User: The target is DUF3168 domain-containing protein: MIDVSNRVLANIKTYVAETCKNVSNYSSKSPPAFPAVSVVQIDNQDACMDLENSENAVKSVIKIQCYSNKNITESRNIINQCCDAMRQMGYIRSYGPKPVDNASDTNIYRTVARFNRLVSSVNEIEKF

The starting antibody Fv, numbered sequentially along each chain: VH: QITLKESGPTLVKPTQTLTLTCTFSGFSLSTKDYAVSWIRQPPGKALEWLALIAWEGNKFNNPSLKSRLTVTKDTSKNQVVLTMTNMDPVDTATYYCARLDYWSNEEYWGQGTLVTVSS VL: DIQMTQSPSSLSTSVGDRVTITCRASQGIDEELAWYQQKPGKAPKLLIYEASSLQSGVASRFSGSGSGTDFTFTISSLQPEDVATYFCQQDFKDHRTFGQGTKLEIK

Computed backbone of the complex, before any changes:
Amino acid sequence: MIDVSNRVLANIKTYVAETCKNVSNYSSKSPPAFPAVSVVQIDNQDACMDLENSENAVKSVIKIQCYSNKNITESRNIINQCCDAMRQMGYIRSYGPKPVDNASDTNIYRTVARFNRLVSSVNEIEKF
Amino acid sequence: QITLKESGPTLVKPTQTLTLTCTFSGFSLSTKDYAVSWIRQPPGKALEWLALIAWEGNKFNNPSLKSRLTVTKDTSKNQVVLTMTNMDPVDTATYYCARLDYWSNEEYWGQGTLVTVSS
Amino acid sequence: DIQMTQSPSSLSTSVGDRVTITCRASQGIDEELAWYQQKPGKAPKLLIYEASSLQSGVASRFSGSGSGTDFTFTISSLQPEDVATYFCQQDFKDHRTFGQGTKLEIK
């Protein structure tokens, strides 16, 4: 099964390195350092190709969360950089970016966005 | 003030094509991170999500209806148009259009228009 | 398609009572779940997004929780104006699906 989640994580780490050093592949309500980015593939569903070819395809769905302990503006700035990186990787935004509540700690300013892309062995070569 | 209003025929015969127009004000699909979706509700039944079109031109259709649905936009007129082919009495419903911020959830809704499909 | 099953289908309770409505997804949907209120003859109103985030302008007596497949919507103290039908919606997939609704009435 095709799985590009580690490639996406690595690209995000590189893209935001100047503004966010804490980039992880799991989500948390209270990350250990700020600012933080979570990059999680929440779906990697098999997709049916319309043409009779031998390659498999998947629909990759990535959820990105950005966290700031300063303000919502820092969280928004970082997630906007993540949006730019995802677009360059050929992902289409499907949700957000949107501020979300962090009920256990209102001093954590969090934003969320989701992205999807159809990935195959042929498309993967062109887009990464 | 953000408003949306659905317009089109209220009675359609089976097999005909339904065309509904969503006219909106207080926002534009050309300059903001907005989308418009269509949702229907048969009398006394659950909401059914139909389709969405975004400012970037991205479209998503309900896969159970995908061959029957077309959604388009006319940004200069602040309009989104839903076309649904081969109407059947089971398609009788109130049809809503709604706006989403940031590809979120449907925050602003039109009042809805009842479309009855009968011979 | 992701199917959303709400419980109960209807509920009758008293002003001031705590109300709990559940929604179960046919597969894991992370936190990609919204709650809507629909009063008779009106369009739905978004209350909760991302499972637990309160929409702007919505009263704090409304709350949501859950992740994966099991989600809960709560009214901490029922008010007369809360008589409505409540729907959950998943937005995990490209197309969205709603639960069948829970009709809430006051005794």

Model: Both the structures and the effects of substitutions are inferred by a predictive model, not measured.

User: What does heavy p.Glu56Tyr/p.Ser104Met do?

Model: Predicted affinity is far lower, so the starting design stays. Heavy Glu56 in CDR-H2 has no lasting contact, while heavy Ser104 in CDR-H3 rests against target Tyr95 and Lys98. Methionine may crowd that spot, but the mutant cannot be placed reliably.

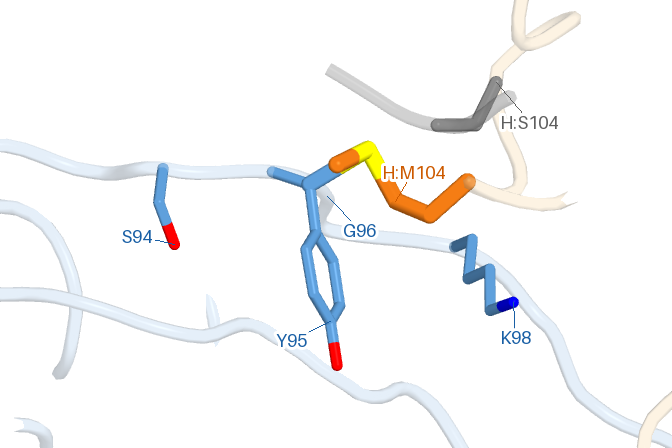
Heavy p.Ser104Met near target Tyr95 and Lys98, with the old side chain gray, the new orange and target residues blue. These views use one predicted model apiece and draw its polar contacts as dashes; the text goes by what most predictions agree on, which may be fewer bonds.

User: And heavy p.Tyr102Trp with light p.Ser52Asn?

Model: This mutant is predicted to bind much more weakly. Heavy Tyr102 in CDR-H3 lies against target Gly96, their backbones hydrogen-bonded, whereas light Ser52 in CDR-L2 only grazes target Asp101. Tryptophan might be too bulky, though no dependable structure shows this.

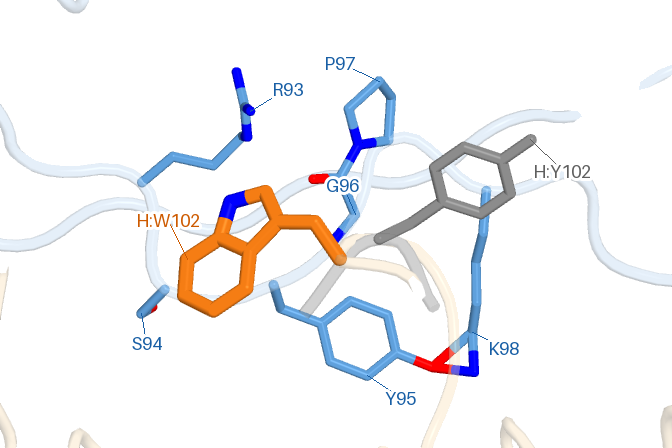
Heavy p.Tyr102Trp beside target Tyr95, Gly96 and Pro97.

User: How about light p.Glu31Thr/p.Ser52Arg?

Model: It comes out far behind in the prediction, with its placement uncertain. Threonine cannot keep the salt bridge from light Glu31 in CDR-L1 to target Lys63. Both substitutions also make the binder more positive, which may suit this basic surface poorly.

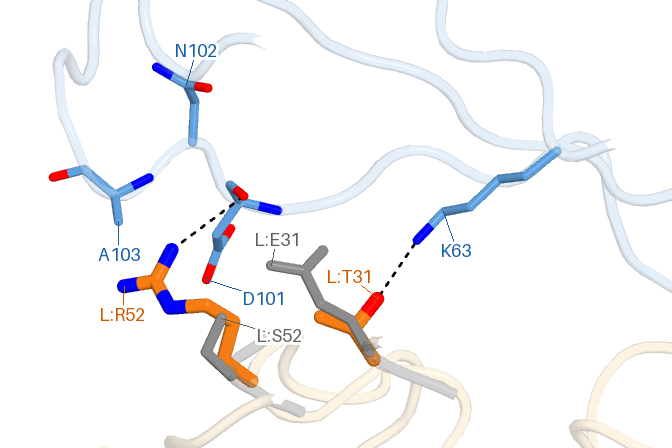
Light p.Glu31Thr/p.Ser52Arg with target Lys63 and Asp101.

User: What happens with heavy p.Leu29Pro/p.Phe60Tyr/p.Leu100Glu?

Model: The modelled interface improves, making this the best design so far. In CDR-H2, heavy Phe60 has no stable contact, but tyrosine, with its added hydroxyl, hydrogen-bonds to the backbone of target Arg93 and meets Ser94. Heavy Glu100 in CDR-H3 brings an acid just within reach of target Lys98, while heavy position 29 in CDR-H1 stays out of contact. Heavy Tyr102 loses its backbone bond. The new tyrosine plausibly helps, but no substitution is isolated.

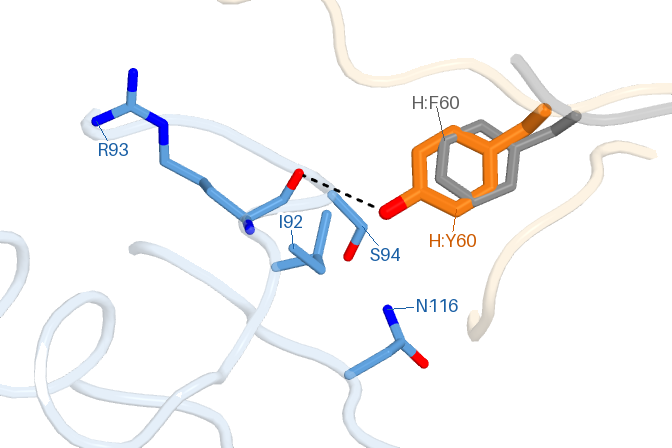
Heavy p.Phe60Tyr with target Ile92, Arg93 and Ser94.

User: On that background, what about heavy p.Asp33Ala/p.Glu100Ile/p.Tyr102Phe?

Model: The modelled interaction gets much weaker, and no trustworthy arrangement emerges. Alanine cannot form the salt bridge from heavy Asp33 in CDR-H1 to target Arg93, isoleucine removes the acid near target Lys98, and phenylalanine drops a hydroxyl. Poorer charge pairing is one possible cause.

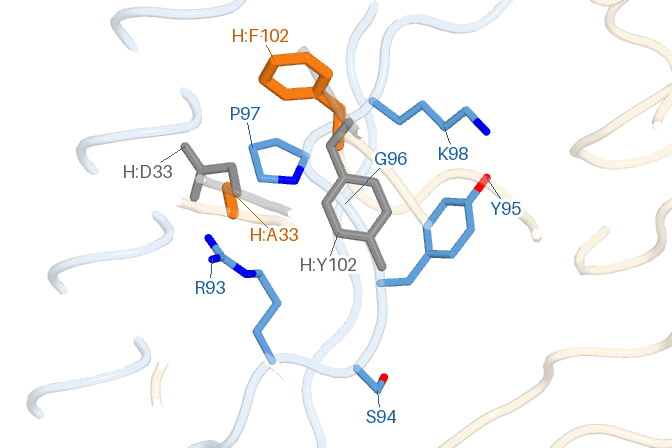
Heavy p.Asp33Ala/p.Tyr102Phe laid onto the earlier design's pose, near target Arg93 and Gly96.

User: And heavy p.Glu56Trp/p.Tyr102Leu with light p.Phe92His?

Model: Predicted affinity drops sharply. In the best design so far, heavy Glu56 pairs with target Arg93, heavy Tyr102 covers target Tyr95, Gly96 and Lys98, and light Phe92 in CDR-L3 leans on target Ile42 and Asp43. The mutant's structure is too uncertain to show which change matters.

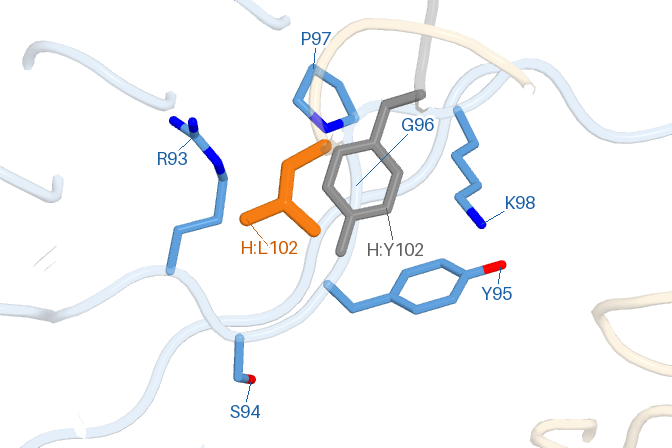
Heavy p.Tyr102Leu near target Tyr95, Gly96 and Lys98.

User: How does heavy p.Trp103Ser with light p.Asp94Gln fare?

Model: It is predicted to bind more weakly. Heavy Trp103 in CDR-H3 sits against target Arg76, Asn80 and Pro97, while the small serine merely brushes Arg76. In CDR-L3, light Gln94 trades aspartate's salt bridge with target Lys59 for a hydrogen bond to Asn116, apparently too little compensation.

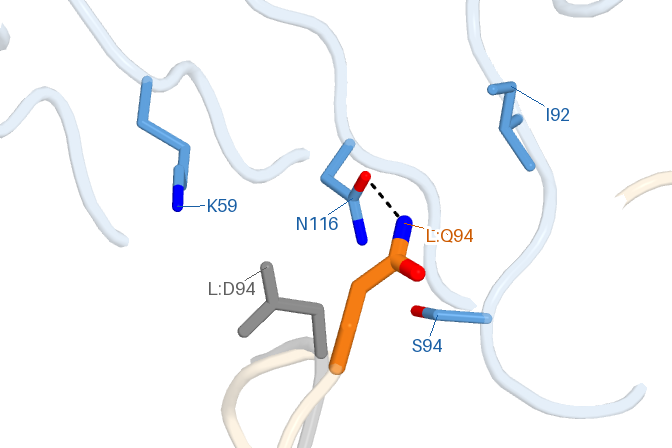
Light p.Asp94Gln with target Lys59 and Asn116.

User: What of heavy p.Tyr102Leu with light p.Asp30Glu?

Model: The modelled interface deteriorates badly. Leucine only skims the target stretch around Gly96 where the tyrosine rests. In CDR-L1, light Glu30 keeps aspartate's charge but meets target Ile42 instead of pairing with Lys63, suggesting that length matters too.

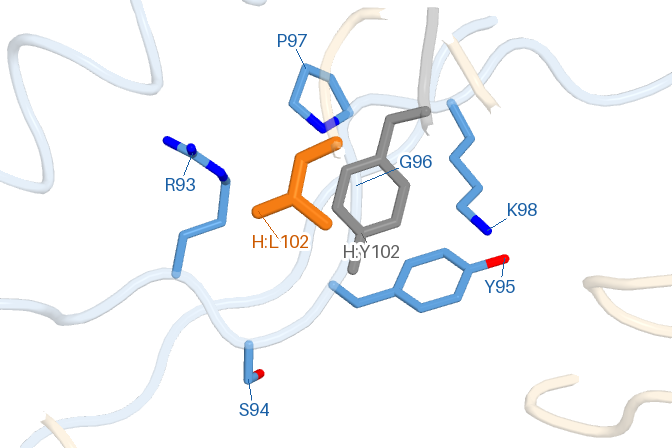
Heavy p.Tyr102Leu alongside target Arg93, Gly96 and Pro97.

User: And heavy p.Trp103Tyr with light p.Lys93Gly?

Model: This pair comes out behind in the prediction. Heavy Tyr103 keeps the backbone hydrogen bond to target Arg76 but lacks tryptophan's broad packing. Glycine in CDR-L3 gives up light Lys93's salt bridge to target Asp43 and hydrogen bond to Gln45. Either loss could contribute.

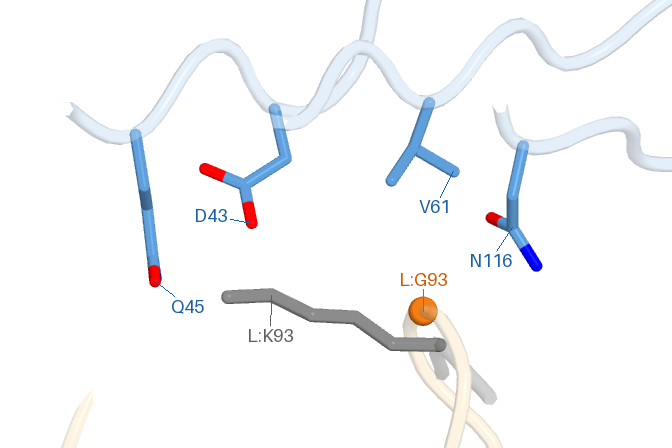
Light p.Lys93Gly near target Asp43, Gln45 and Val61.

User: What does heavy p.Asp33Ile/p.Trp55Tyr/p.Trp103Ile give?

Model: Much lower predicted affinity. Heavy Ile33 cannot form a salt bridge with target Arg93, and heavy Ile103 hardly reaches target Arg76. Heavy position 55 in CDR-H2 only grazes target Arg93 with either ring, so the isoleucines seem the likelier causes.

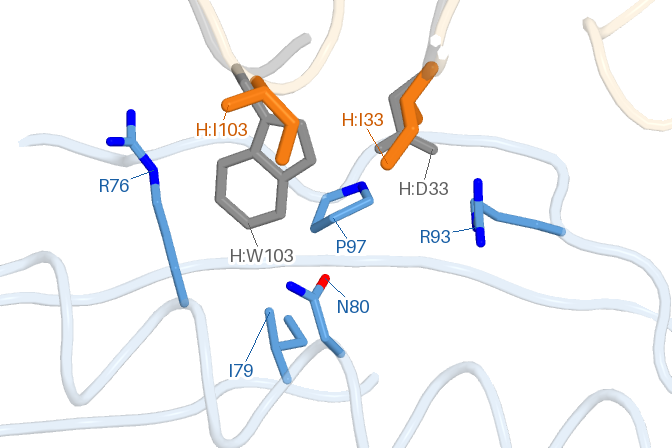
Heavy p.Asp33Ile/p.Trp103Ile with target Arg76, Asn80 and Arg93.

User: How about heavy p.Ala54Phe/p.Glu106Lys?

Model: This mutant is predicted to bind far more tightly and becomes the best design so far. Heavy Ala54 in CDR-H2 makes no lasting contact, whereas phenylalanine spreads across target Arg93, Ser94 and Tyr95, probably filling unused space. Heavy Trp55 also settles against target Arg93, and light Gln55 gains a hydrogen bond to target Lys98. Heavy position 106 in CDR-H3 has no steady contact either way, though its charge reversal could act indirectly.

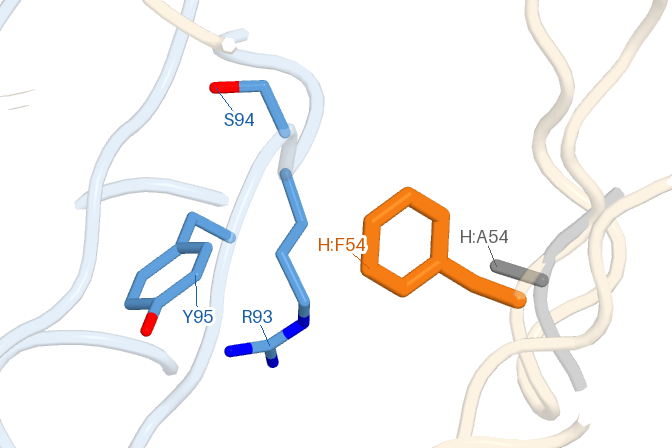
Heavy p.Ala54Phe with target Arg93, Ser94 and Tyr95.

User: From there, what does heavy p.Glu56Arg/p.Tyr60Lys/p.Tyr102Phe do?

Model: The modelled interaction gets far weaker, and the binder shifts. Heavy Arg56 loses glutamate's salt bridge to target Arg93, and heavy Lys60 loses tyrosine's hydrogen bonds to target Ile92, Arg93 and Asn116. Heavy Phe102 retains only target Gly96. Two new positive charges near target Arg93 may push CDR-H2 away.

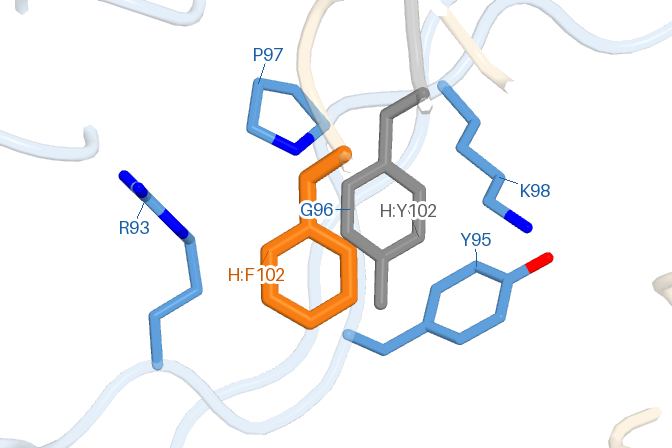
Heavy p.Tyr102Phe near target Tyr95, Gly96 and Lys98.

User: And heavy p.Tyr102His with light p.Ser53Glu/p.Asp94Glu?

Model: Predicted affinity is lower. Histidine touches target Gly96 and Pro97 but lets go of Tyr95 and Lys98. In CDR-L2, light Glu53 gains a salt bridge with target Arg110, yet light positions 53 and 54 both lose hydrogen bonds to target Asp101. Light Glu94 still pairs with target Lys59, so it seems less responsible.

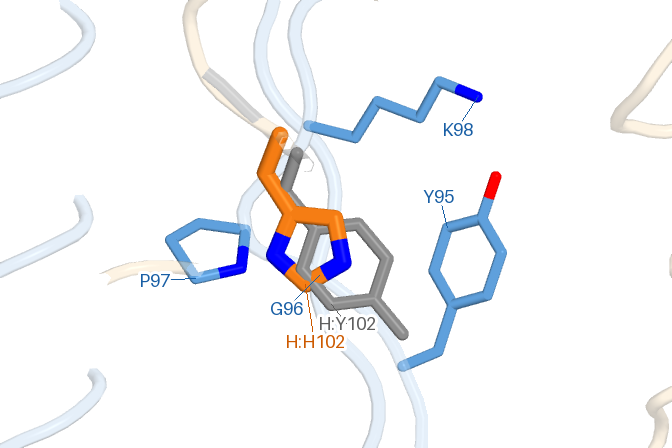
Heavy p.Tyr102His beside target Tyr95 through Lys98.

User: What about heavy p.Trp55Gln with light p.Glu32Ala/p.Lys93Thr?

Model: Predicted affinity is about unchanged, and the mutant is not carried forward. Heavy Gln55 leaves target Arg93, light Ala32 in CDR-L1 loses salt bridges to target Lys63 and Arg114, and light Thr93 loses the bonds to target Asp43 and Gln45. Heavy Asp33 regains its bridge to target Arg93, but the contacts do not fully explain this tolerance.

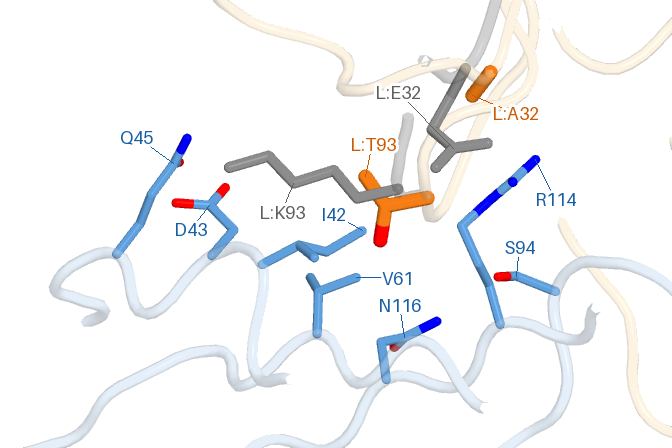
Light p.Glu32Ala/p.Lys93Thr with target Asp43, Gln45 and Arg114.

User: How does light p.Asp30Gln/p.Gln55Leu/p.Lys93Gln fare?

Model: It falls far behind in the prediction. Light Gln30 loses the salt bridge to target Lys63, light Leu55 in CDR-L2 loses the hydrogen bond to target Lys98, and light Gln93 holds no stable contact. Since the previous mutant tolerates losing light Lys93, the first two may matter more.

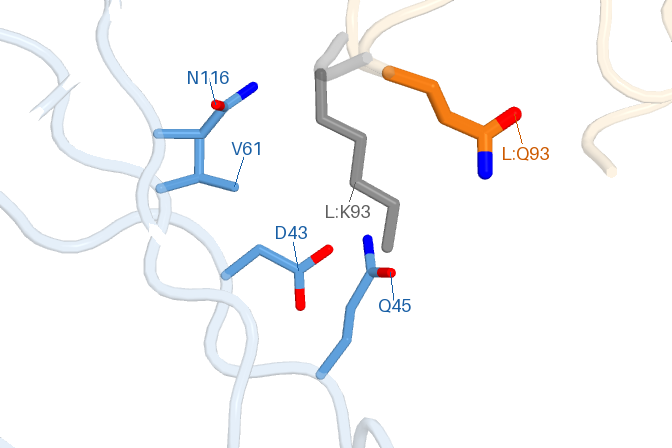
Light p.Lys93Gln near target Asp43, Gln45 and Asn116.

User: And heavy p.Glu100Asp with light p.Ser53Thr/p.Arg96Glu?

Model: The modelled interface deteriorates greatly. Heavy Glu100 now forms a salt bridge with target Lys98, which the shorter aspartate might miss. Threonine adds bulk beside target Asp101, and light Glu96 reverses a CDR-L3 charge near target Ser94 and Tyr95. Without a reliable mutant structure, the cause stays open.

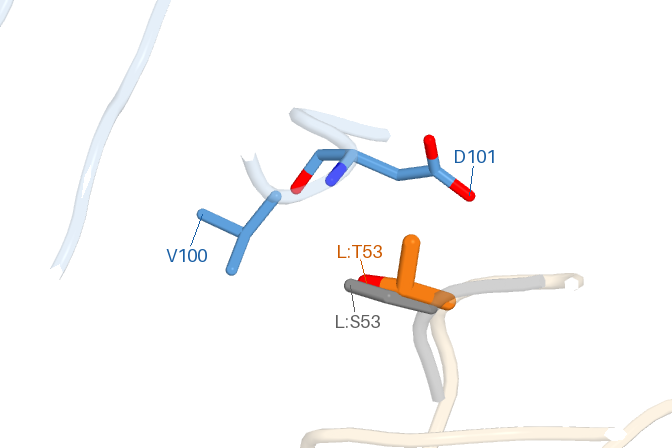
Light p.Ser53Thr laid onto the earlier design's pose, beside target Val100 and Asp101.

User: Which design is best overall?

Model: The one carrying heavy p.Leu29Pro/p.Ala54Phe/p.Phe60Tyr/p.Leu100Glu/p.Glu106Lys with the original light chain, predicted to bind far more tightly than the start: VH: QITLKESGPTLVKPTQTLTLTCTFSGFSPSTKDYAVSWIRQPPGKALEWLALIFWEGNKYNNPSLKSRLTVTKDTSKNQVVLTMTNMDPVDTATYYCAREDYWSNKEYWGQGTLVTVSS VL: DIQMTQSPSSLSTSVGDRVTITCRASQGIDEELAWYQQKPGKAPKLLIYEASSLQSGVASRFSGSGSGTDFTFTISSLQPEDVATYFCQQDFKDHRTFGQGTKLEIK

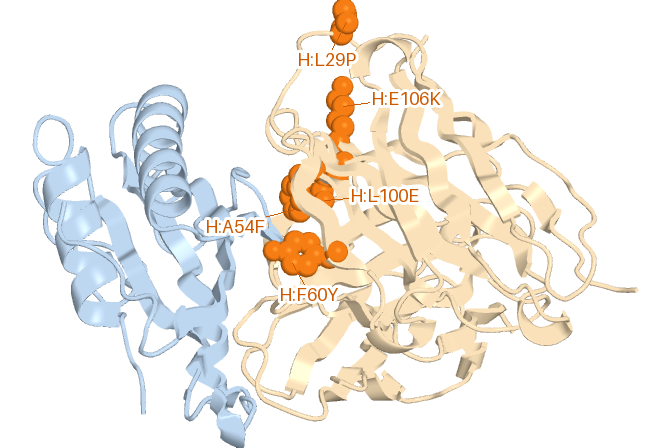
The final complex, target pale blue and binder pale orange, with side chains that differ from the start as orange spheres.

User: What does this target want from a binder?

Model: The predictions favor aromatic rings along the target stretch from Ile92 to Pro99: heavy Phe54, hydrogen-bonding Tyr60, Tyr102 and Trp103. Around them, they favor acids facing basic residues: heavy Asp33, Glu56 and Glu100 opposite target Arg76, Arg93 and Lys98, and light Asp30, Glu31, Glu50, Asp91 and Asp94 around target Lys63, Arg114 and Lys59. Polar light Ser53 and Gln55 add hydrogen bonds, while heavy Trp55 and light Glu32 and Lys93 look more negotiable.

Because every mutant combines substitutions, these individual roles are inferences. Still, the predictions argue against replacing heavy Tyr102, shrinking heavy Trp103, changing heavy Asp33 or light Asp30, and putting positive charges beside target Arg93.